# Nanobody mutations against a Variovorax FHA domain-containing protein

The starting design was a 120-residue nanobody (VHH), modelled with its three CDR loops and part of its framework against strands and nearby loops of an FHA domain-containing protein from Variovorax. Nothing was tested at the bench: all structures and binding effects here came from computation.

Target sequence: MTELPTLLIEHPSGFTELHTLRAPTTRVGRARGNDVTLDDARVSREHAVITVDGAFVLIEDLGSRNGVFVNGRKVTIDALASGDVVTIGDSTLRFTSQHTDYSHIEAEPLSSVPGLRFLPDDTRDTEK

Starting binder: QVQLQESGGGLVQAGGSLRLSCAASGSLSSFKLTGWYRQAPGKEREQVAGILSNGTTFYADSVKGRFTISRDNDTVYLQMNSLKPEDTAVYYCAAAVSVRNIPPGNWDYWGQGTQVTVSS

Residues are numbered sequentially along each chain, not by an antibody scheme. The binder's CDR1 formed a salt bridge with target Glu60, CDR2 covered target Ile77, Asp78 and Ala79, and CDR3 reached target Thr51, Asp53, Glu60 and Leu62. The framework met target Asp53, Phe56 and Asp101. Each trial mutated the best design so far and was compared with it.

## Trial 1: L52A+W107H

Binder Leu52 in CDR2 rested on target Ile77, Asp78 and Ala79, while Trp107 in CDR3 grazed target Asp53 and Leu58. The double mutant underperformed in silico and could not be placed reliably on the target. Alanine may have left a hydrophobic patch uncovered, although the two mutations were not separated.

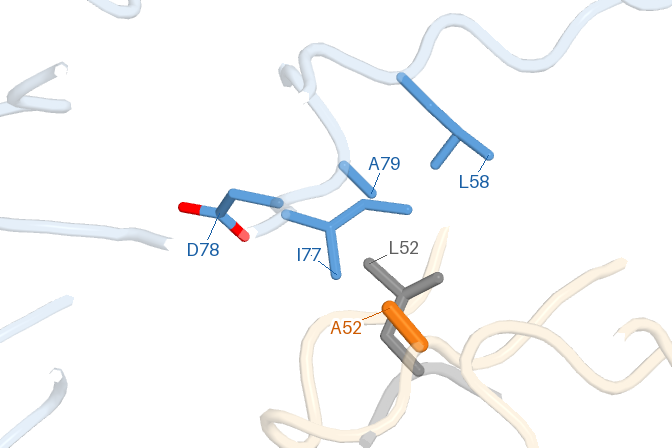
L52A beside target Leu58, Ile77, Asp78 and Ala79, with the old side chain gray, the new one orange and target residues blue. Only one of the repeated predictions is pictured each time, with dashes for its possible hydrogen bonds; the text follows the consensus of the predictions, so the two can differ.

## Trial 2: L52R+N54D

Binder Leu52 was replaced along with its CDR2 neighbor Asn54, which hydrogen-bonded to the backbone of target Ile77. The pair was predicted to weaken binding, and no dependable binding mode emerged. Arginine plausibly suited the nonpolar patch poorly, and aspartate lacks asparagine's side-chain hydrogen-bond donor.

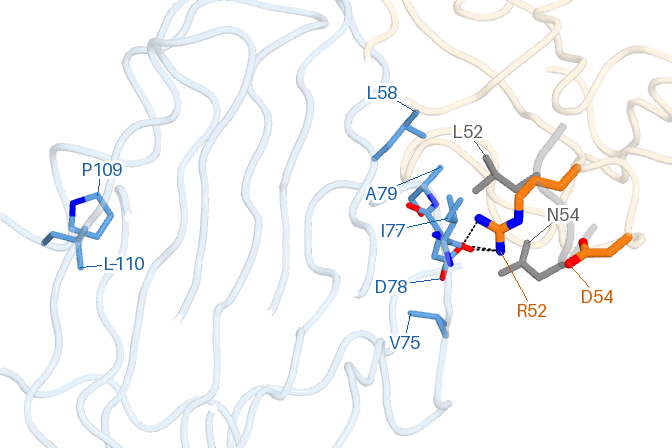
L52R+N54D near target Leu58, Ile77, Asp78 and Ala79.

## Trial 3: S53P+G55A+Y59L+S98L

In the binder's CDR2, Ser53, Gly55 and Tyr59 brushed target Ile77, Ile105 and Phe56, respectively. Ser98 in CDR3 hydrogen-bonded to target Glu60. This variant underperformed the starting design in silico, with its placement uncertain. Leucine could not supply the serine's hydrogen bond, and proline and alanine may have strained CDR2.

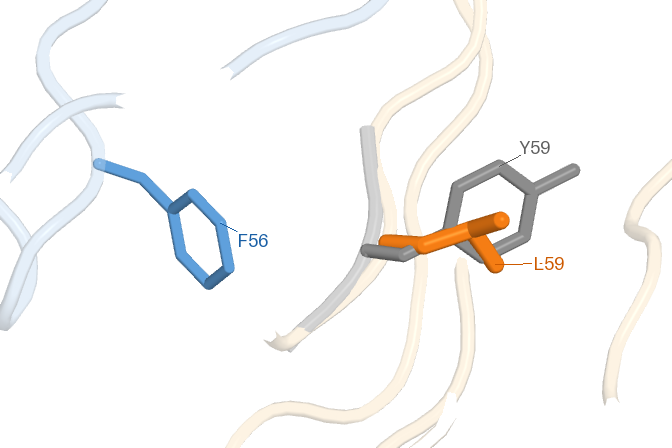
Y59L beside target Phe56, with the variant laid onto the earlier design's pose.

## Trial 4: V99I

Binder Val99 in CDR3 lay against target Thr51, Glu60 and Ile77, and its backbone hydrogen-bonded to the first two. The mutation was predicted to strengthen binding and was carried forward.

Ile99 contacted target Val49, Thr51, Leu58 and Glu60, retaining the backbone bond to Glu60, and binder Leu52 now reached target Leu58. The extra carbon probably filled this partly hydrophobic surface better. That apparently outweighed losing the Ile77 contact, the bond to Thr51 and a backbone bond from binder Gly105 to target Asp53.

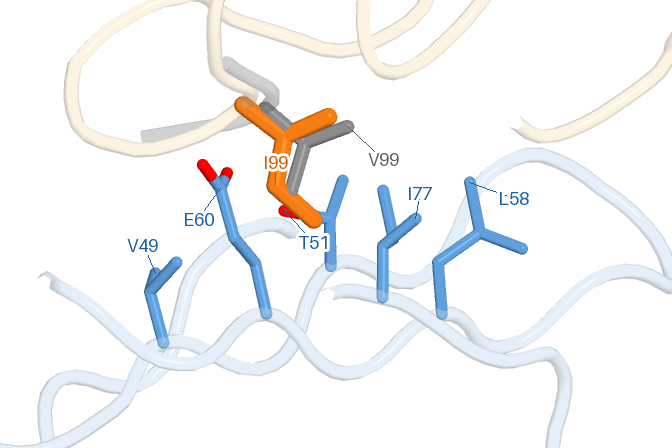
V99I among target Val49, Thr51, Leu58, Glu60 and Ile77.

## Trial 5: K32Q+G105K

Binder Lys32 in CDR1 paired with target Glu60 and leaned on target Thr76 and Ile77. Gly105 in CDR3 lightly met target Asp53. Predicted binding weakened, and the complex could not be modelled with confidence. Glutamine may have given up the salt bridge without adding nonpolar contact, or lysine may have crowded CDR3.

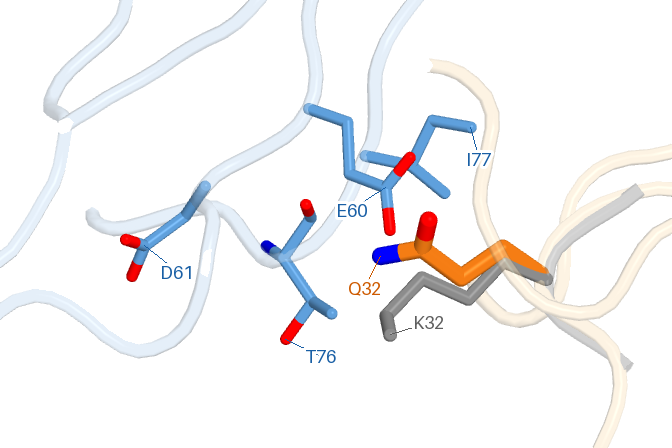
K32Q near target Glu60, Thr76 and Ile77, with the variant laid onto the earlier design's pose.

## Trial 6: L33I+T56Q+S98H+R100V

Binder Leu33 in CDR1 touched target Leu58, and Thr56 in CDR2 touched target His104. In CDR3, Ser98 bonded to target Glu60, while Arg100 paired with target Glu46 and lay along Leu62. The combination underperformed in silico and yielded no trustworthy placement. Replacing Ser98 again may have mattered, but no single cause could be identified.

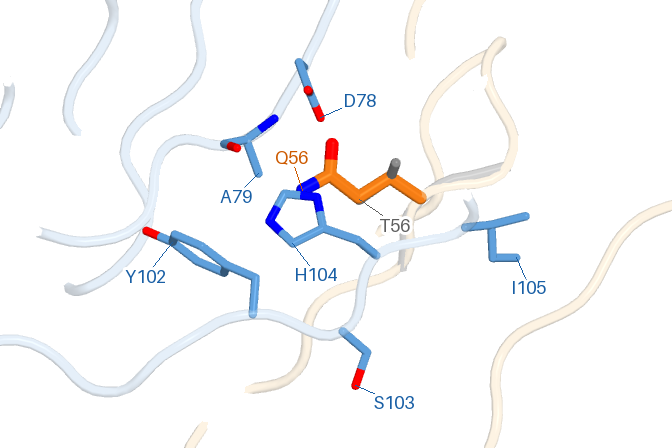
T56Q near target Asp78, Ala79 and His104, with the variant laid onto the earlier design's pose.

## Trial 7: S53N+T56M

In CDR2, binder Ser53 skimmed target Ile77 and Thr56 sat against target His104. Enlarging both was predicted to weaken binding. The variant's position was unresolved, and the modest original contacts did not explain the result.

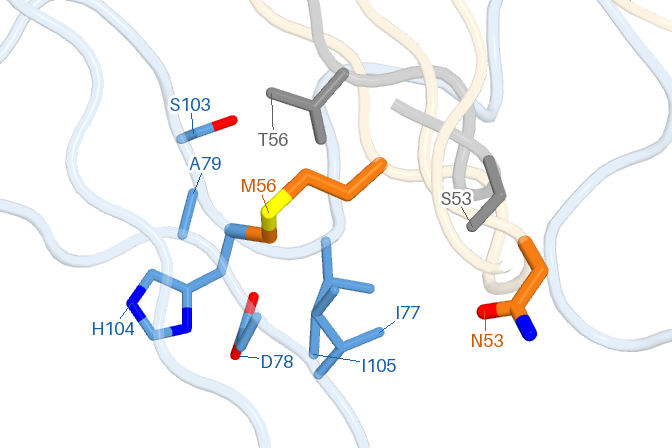
S53N+T56M near target Ile77, Asp78 and His104.

## Trial 8: L33I+T56R+F58I+R100L

Binder Leu33 contacted target Leu58, Thr56 met target His104, and Phe58 in CDR2 lay across target Phe56, Leu58 and Tyr102. Binder Arg100 engaged target Glu46 and Leu62. The variant outperformed the best design so far in silico, and all four mutations were kept.

Binder Arg56 formed a salt bridge with target Asp78 and hydrogen-bonded to the Ala79 backbone. Leu100 exchanged the Glu46 salt bridge for contact with target Arg27 and Val49, still touching Leu62. Binder Ile58 retained target Phe56, Ile33 only grazed target Leu58, and Lys64 lost its bond to the target Asp101 backbone. The new charge pair and nonpolar contact were plausible gains, though neither was isolated.

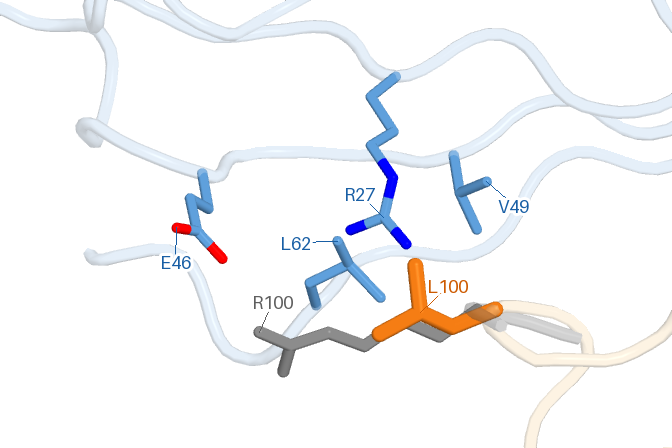
R100L among target Arg27, Glu46, Val49 and Leu62.

## Trial 9: I33L+L52G+I99S+I102Y

Binder Leu52 covered target Ile77 through Ala79, and Ile99 spanned target Val49, Thr51, Leu58, Ile59 and Glu60. Binder Ile33 and Ile102 (CDR3) made faint contact with target Leu58 and Thr25, respectively. The set was predicted to weaken binding greatly, leaving no credible pose. Stripping hydrophobic bulk from both positions 52 and 99 was a likely contributor.

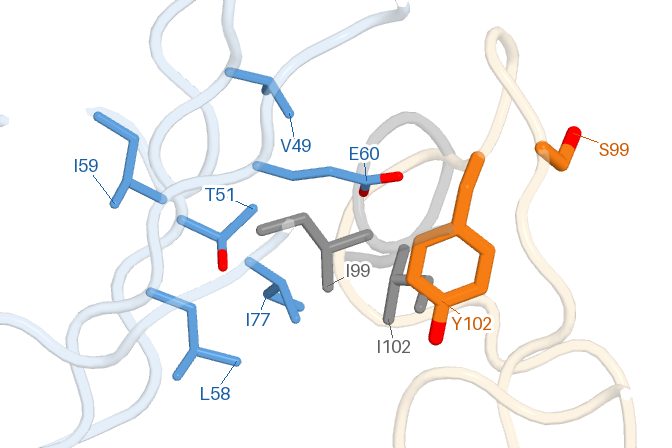
I99S+I102Y with target Val49, Thr51, Leu58 and Glu60, the variant laid onto the earlier design's pose.

## Trial 10: R56Y+Y59N

Binder Arg56 held target Asp78 and the Ala79 backbone, whereas Tyr59 only brushed target Phe56. This pair underperformed by a wide margin in silico.

Binder Tyr56 hydrogen-bonded to target Arg73 and rested on Asp78 and His104. Asn59 made glancing contacts with target Phe56 and Asp101 through Ser103. These apparently did not make up for the arginine's salt bridge and backbone bond.

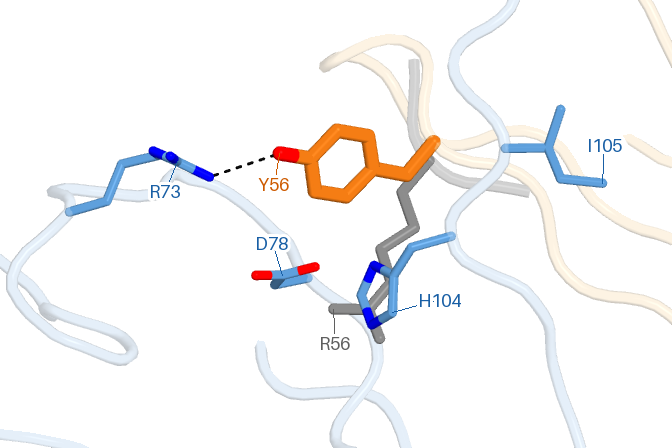
R56Y near target Arg73, Asp78 and His104, with the old binder laid onto the new pose.

## Trial 11: K32L+P104G

Binder Lys32 formed its salt bridge with target Glu60 beside Thr76 and Ile77, and Pro104 in CDR3 lay against target Pro24 and Asp53. The two mutations were predicted to strengthen binding greatly, and both were carried forward.

Binder Leu32 touched the same target residues without the salt bridge, while Gly104 made no lasting contact. The pose shifted: binder Ile33 reached target Phe56, Pro103 reached target Pro24, and Gln47 bonded to the target Ala55 backbone. Binder Tyr37 lost its bond to target Asp53. An exposed salt bridge can be worth little, so leucine may have suited this spot better, while glycine may have let CDR3 resettle. Their shares remained unknown.

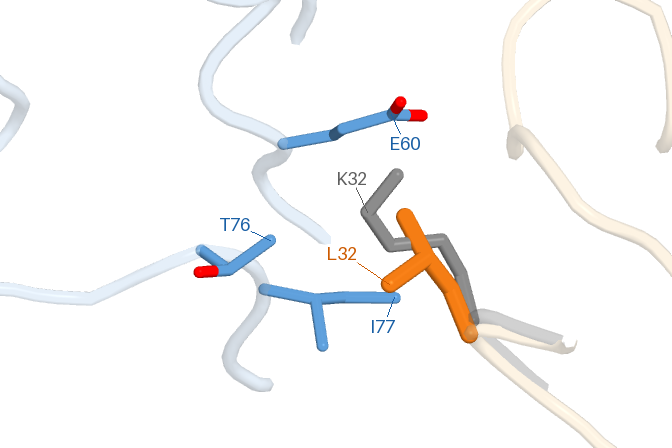
K32L against target Glu60, Thr76 and Ile77, with the old binder laid onto the new pose.

## Trial 12: R56I+I58V+Y59E+G104T

Binder Arg56 engaged target Asp78 and Ala79, Ile58 covered target Ala55, Phe56 and Ala79, and Tyr59 grazed target Ala55. Binder Gly104 had no stable partner. In silico, the variant heavily underperformed the best design so far.

The pose moved. Binder Ile56 met target His104 and Glu106, Val58 retained only target Phe56, Glu59 skimmed target Phe56 and Ser103, and Thr104 stayed free. Binder Lys64 regained its bond to target Asp101, but Ile33 left target Phe56 and Gln47 lost its bonds to the target backbone. As in trial 10, losing the arginine probably contributed.

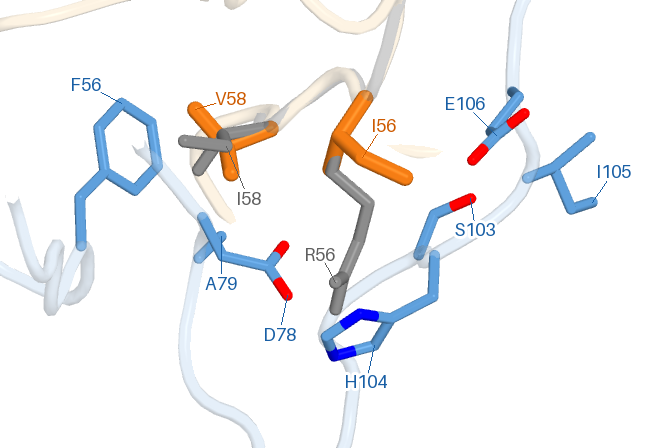
R56I+I58V near target Phe56, Asp78, Ala79 and His104, with the old binder laid onto the new pose.

## Trial 13: N101A

Binder Asn101 in CDR3 had no persistent target contact. Alanine there was predicted to weaken binding sharply.

Ala101 also lacked a partner, but the pose changed. Binder Leu100 left target Leu62 and Pro103 left target Asp53, while Ile99 picked up target Ile77 and Ile102 picked up Asp53. The asparagine may have helped shape the loop.

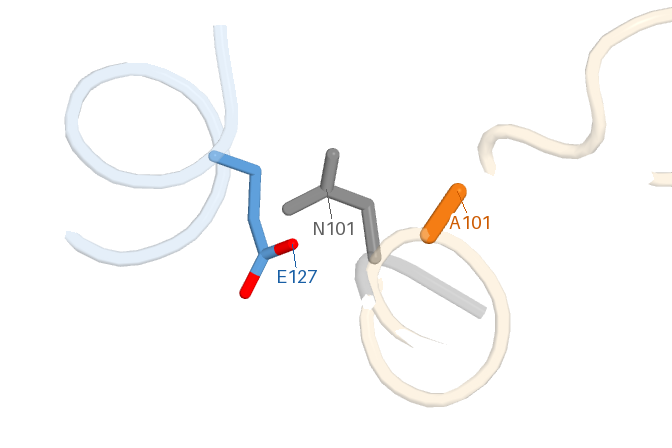
N101A with target Glu127, the old binder laid onto the new pose.

## Trial 14: I102V

Binder Ile102 made only marginal contact with target Asp53. The valine variant underperformed badly in silico.

Val102 had no regular contact, and in the shifted pose binder Ile33 lost target Phe56 and Pro103 lost target Asp53. So large an effect from one carbon suggested a role in supporting CDR3.

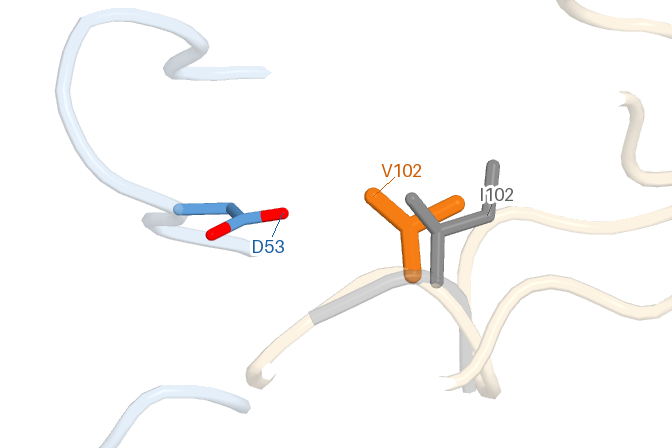
I102V beside target Asp53.

## Trial 15: Y109M

Binder Tyr109, at the end of CDR3, did not consistently touch the target. Methionine left predicted binding about the same and was not kept. It made no lasting contact either, consistent with a position outside the interface.

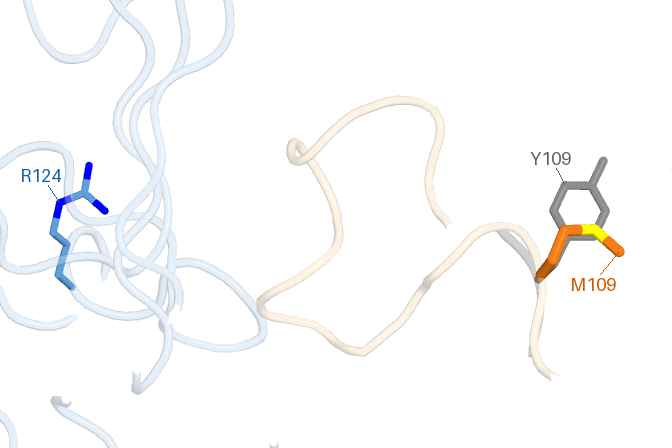
Y109M with target Arg124.

## Trial 16: T34V+I102V

Binder Thr34 in CDR1 had no steady partner on the target, and Ile102 brushed target Asp53. Together, the mutations were predicted to weaken binding substantially.

The pose shifted, although Val34 remained free and Val102 still grazed target Asp53. These contacts did not explain the loss, but I102V alone had also fared poorly.

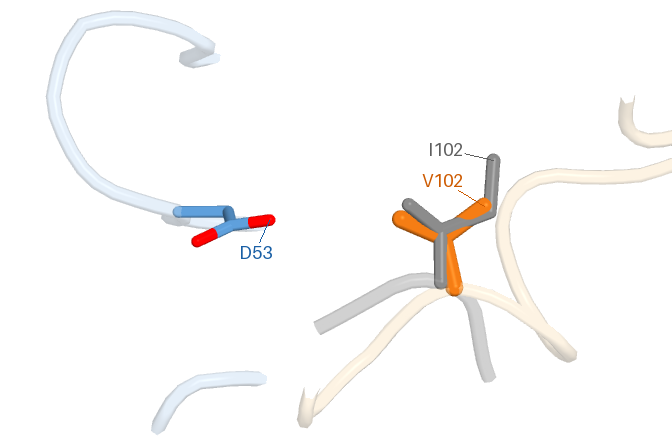
I102V next to target Asp53.

## Final design

The best overall was the trial 11 design, carrying K32L+L33I+T56R+F58I+V99I+R100L+P104G. It far outperformed the start in silico, with a confidently modelled interface.

Final binder: QVQLQESGGGLVQAGGSLRLSCAASGSLSSFLITGWYRQAPGKEREQVAGILSNGRTIYADSVKGRFTISRDNDTVYLQMNSLKPEDTAVYYCAAAVSILNIPGGNWDYWGQGTQVTVSS

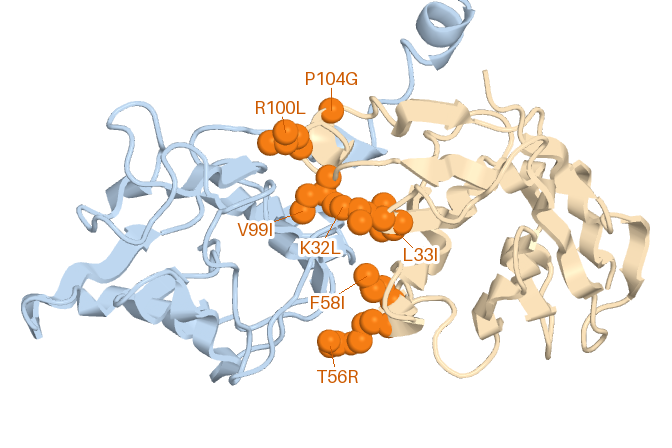
The whole final complex, with the target pale blue, the binder pale orange and side chains that differ from the start as orange spheres.

## What this target wants

The predictions favored aliphatic side chains across the target's exposed strands. Binder Ile99 covered target Val49, Thr51 and Leu58, the only gain traced to a single mutation. Leu52 lay over target Leu58 and Ile77 through Ala79, Leu32 beside target Thr76 and Ile77, and Leu100 against target Val49 and Leu62. Binder Ile33, Tyr37, Ile58 and Trp107 surrounded target Phe56.

The favored polar contacts were specific: binder Arg56 paired with target Asp78, Ser98 and the Ile99 backbone bonded to target Glu60, and Asn54 and Gln47 bonded to the target backbone. Salt bridges to target Glu46 and Glu60 proved dispensable in the models.

The predictions argued against small or charged residues at binder position 52, serine at 99, bulky residues at 98 and replacing Arg56, although all of these were tried only in combinations. They also favored keeping binder Asn101 and Ile102, which hardly touched the target but may have held CDR3 in shape.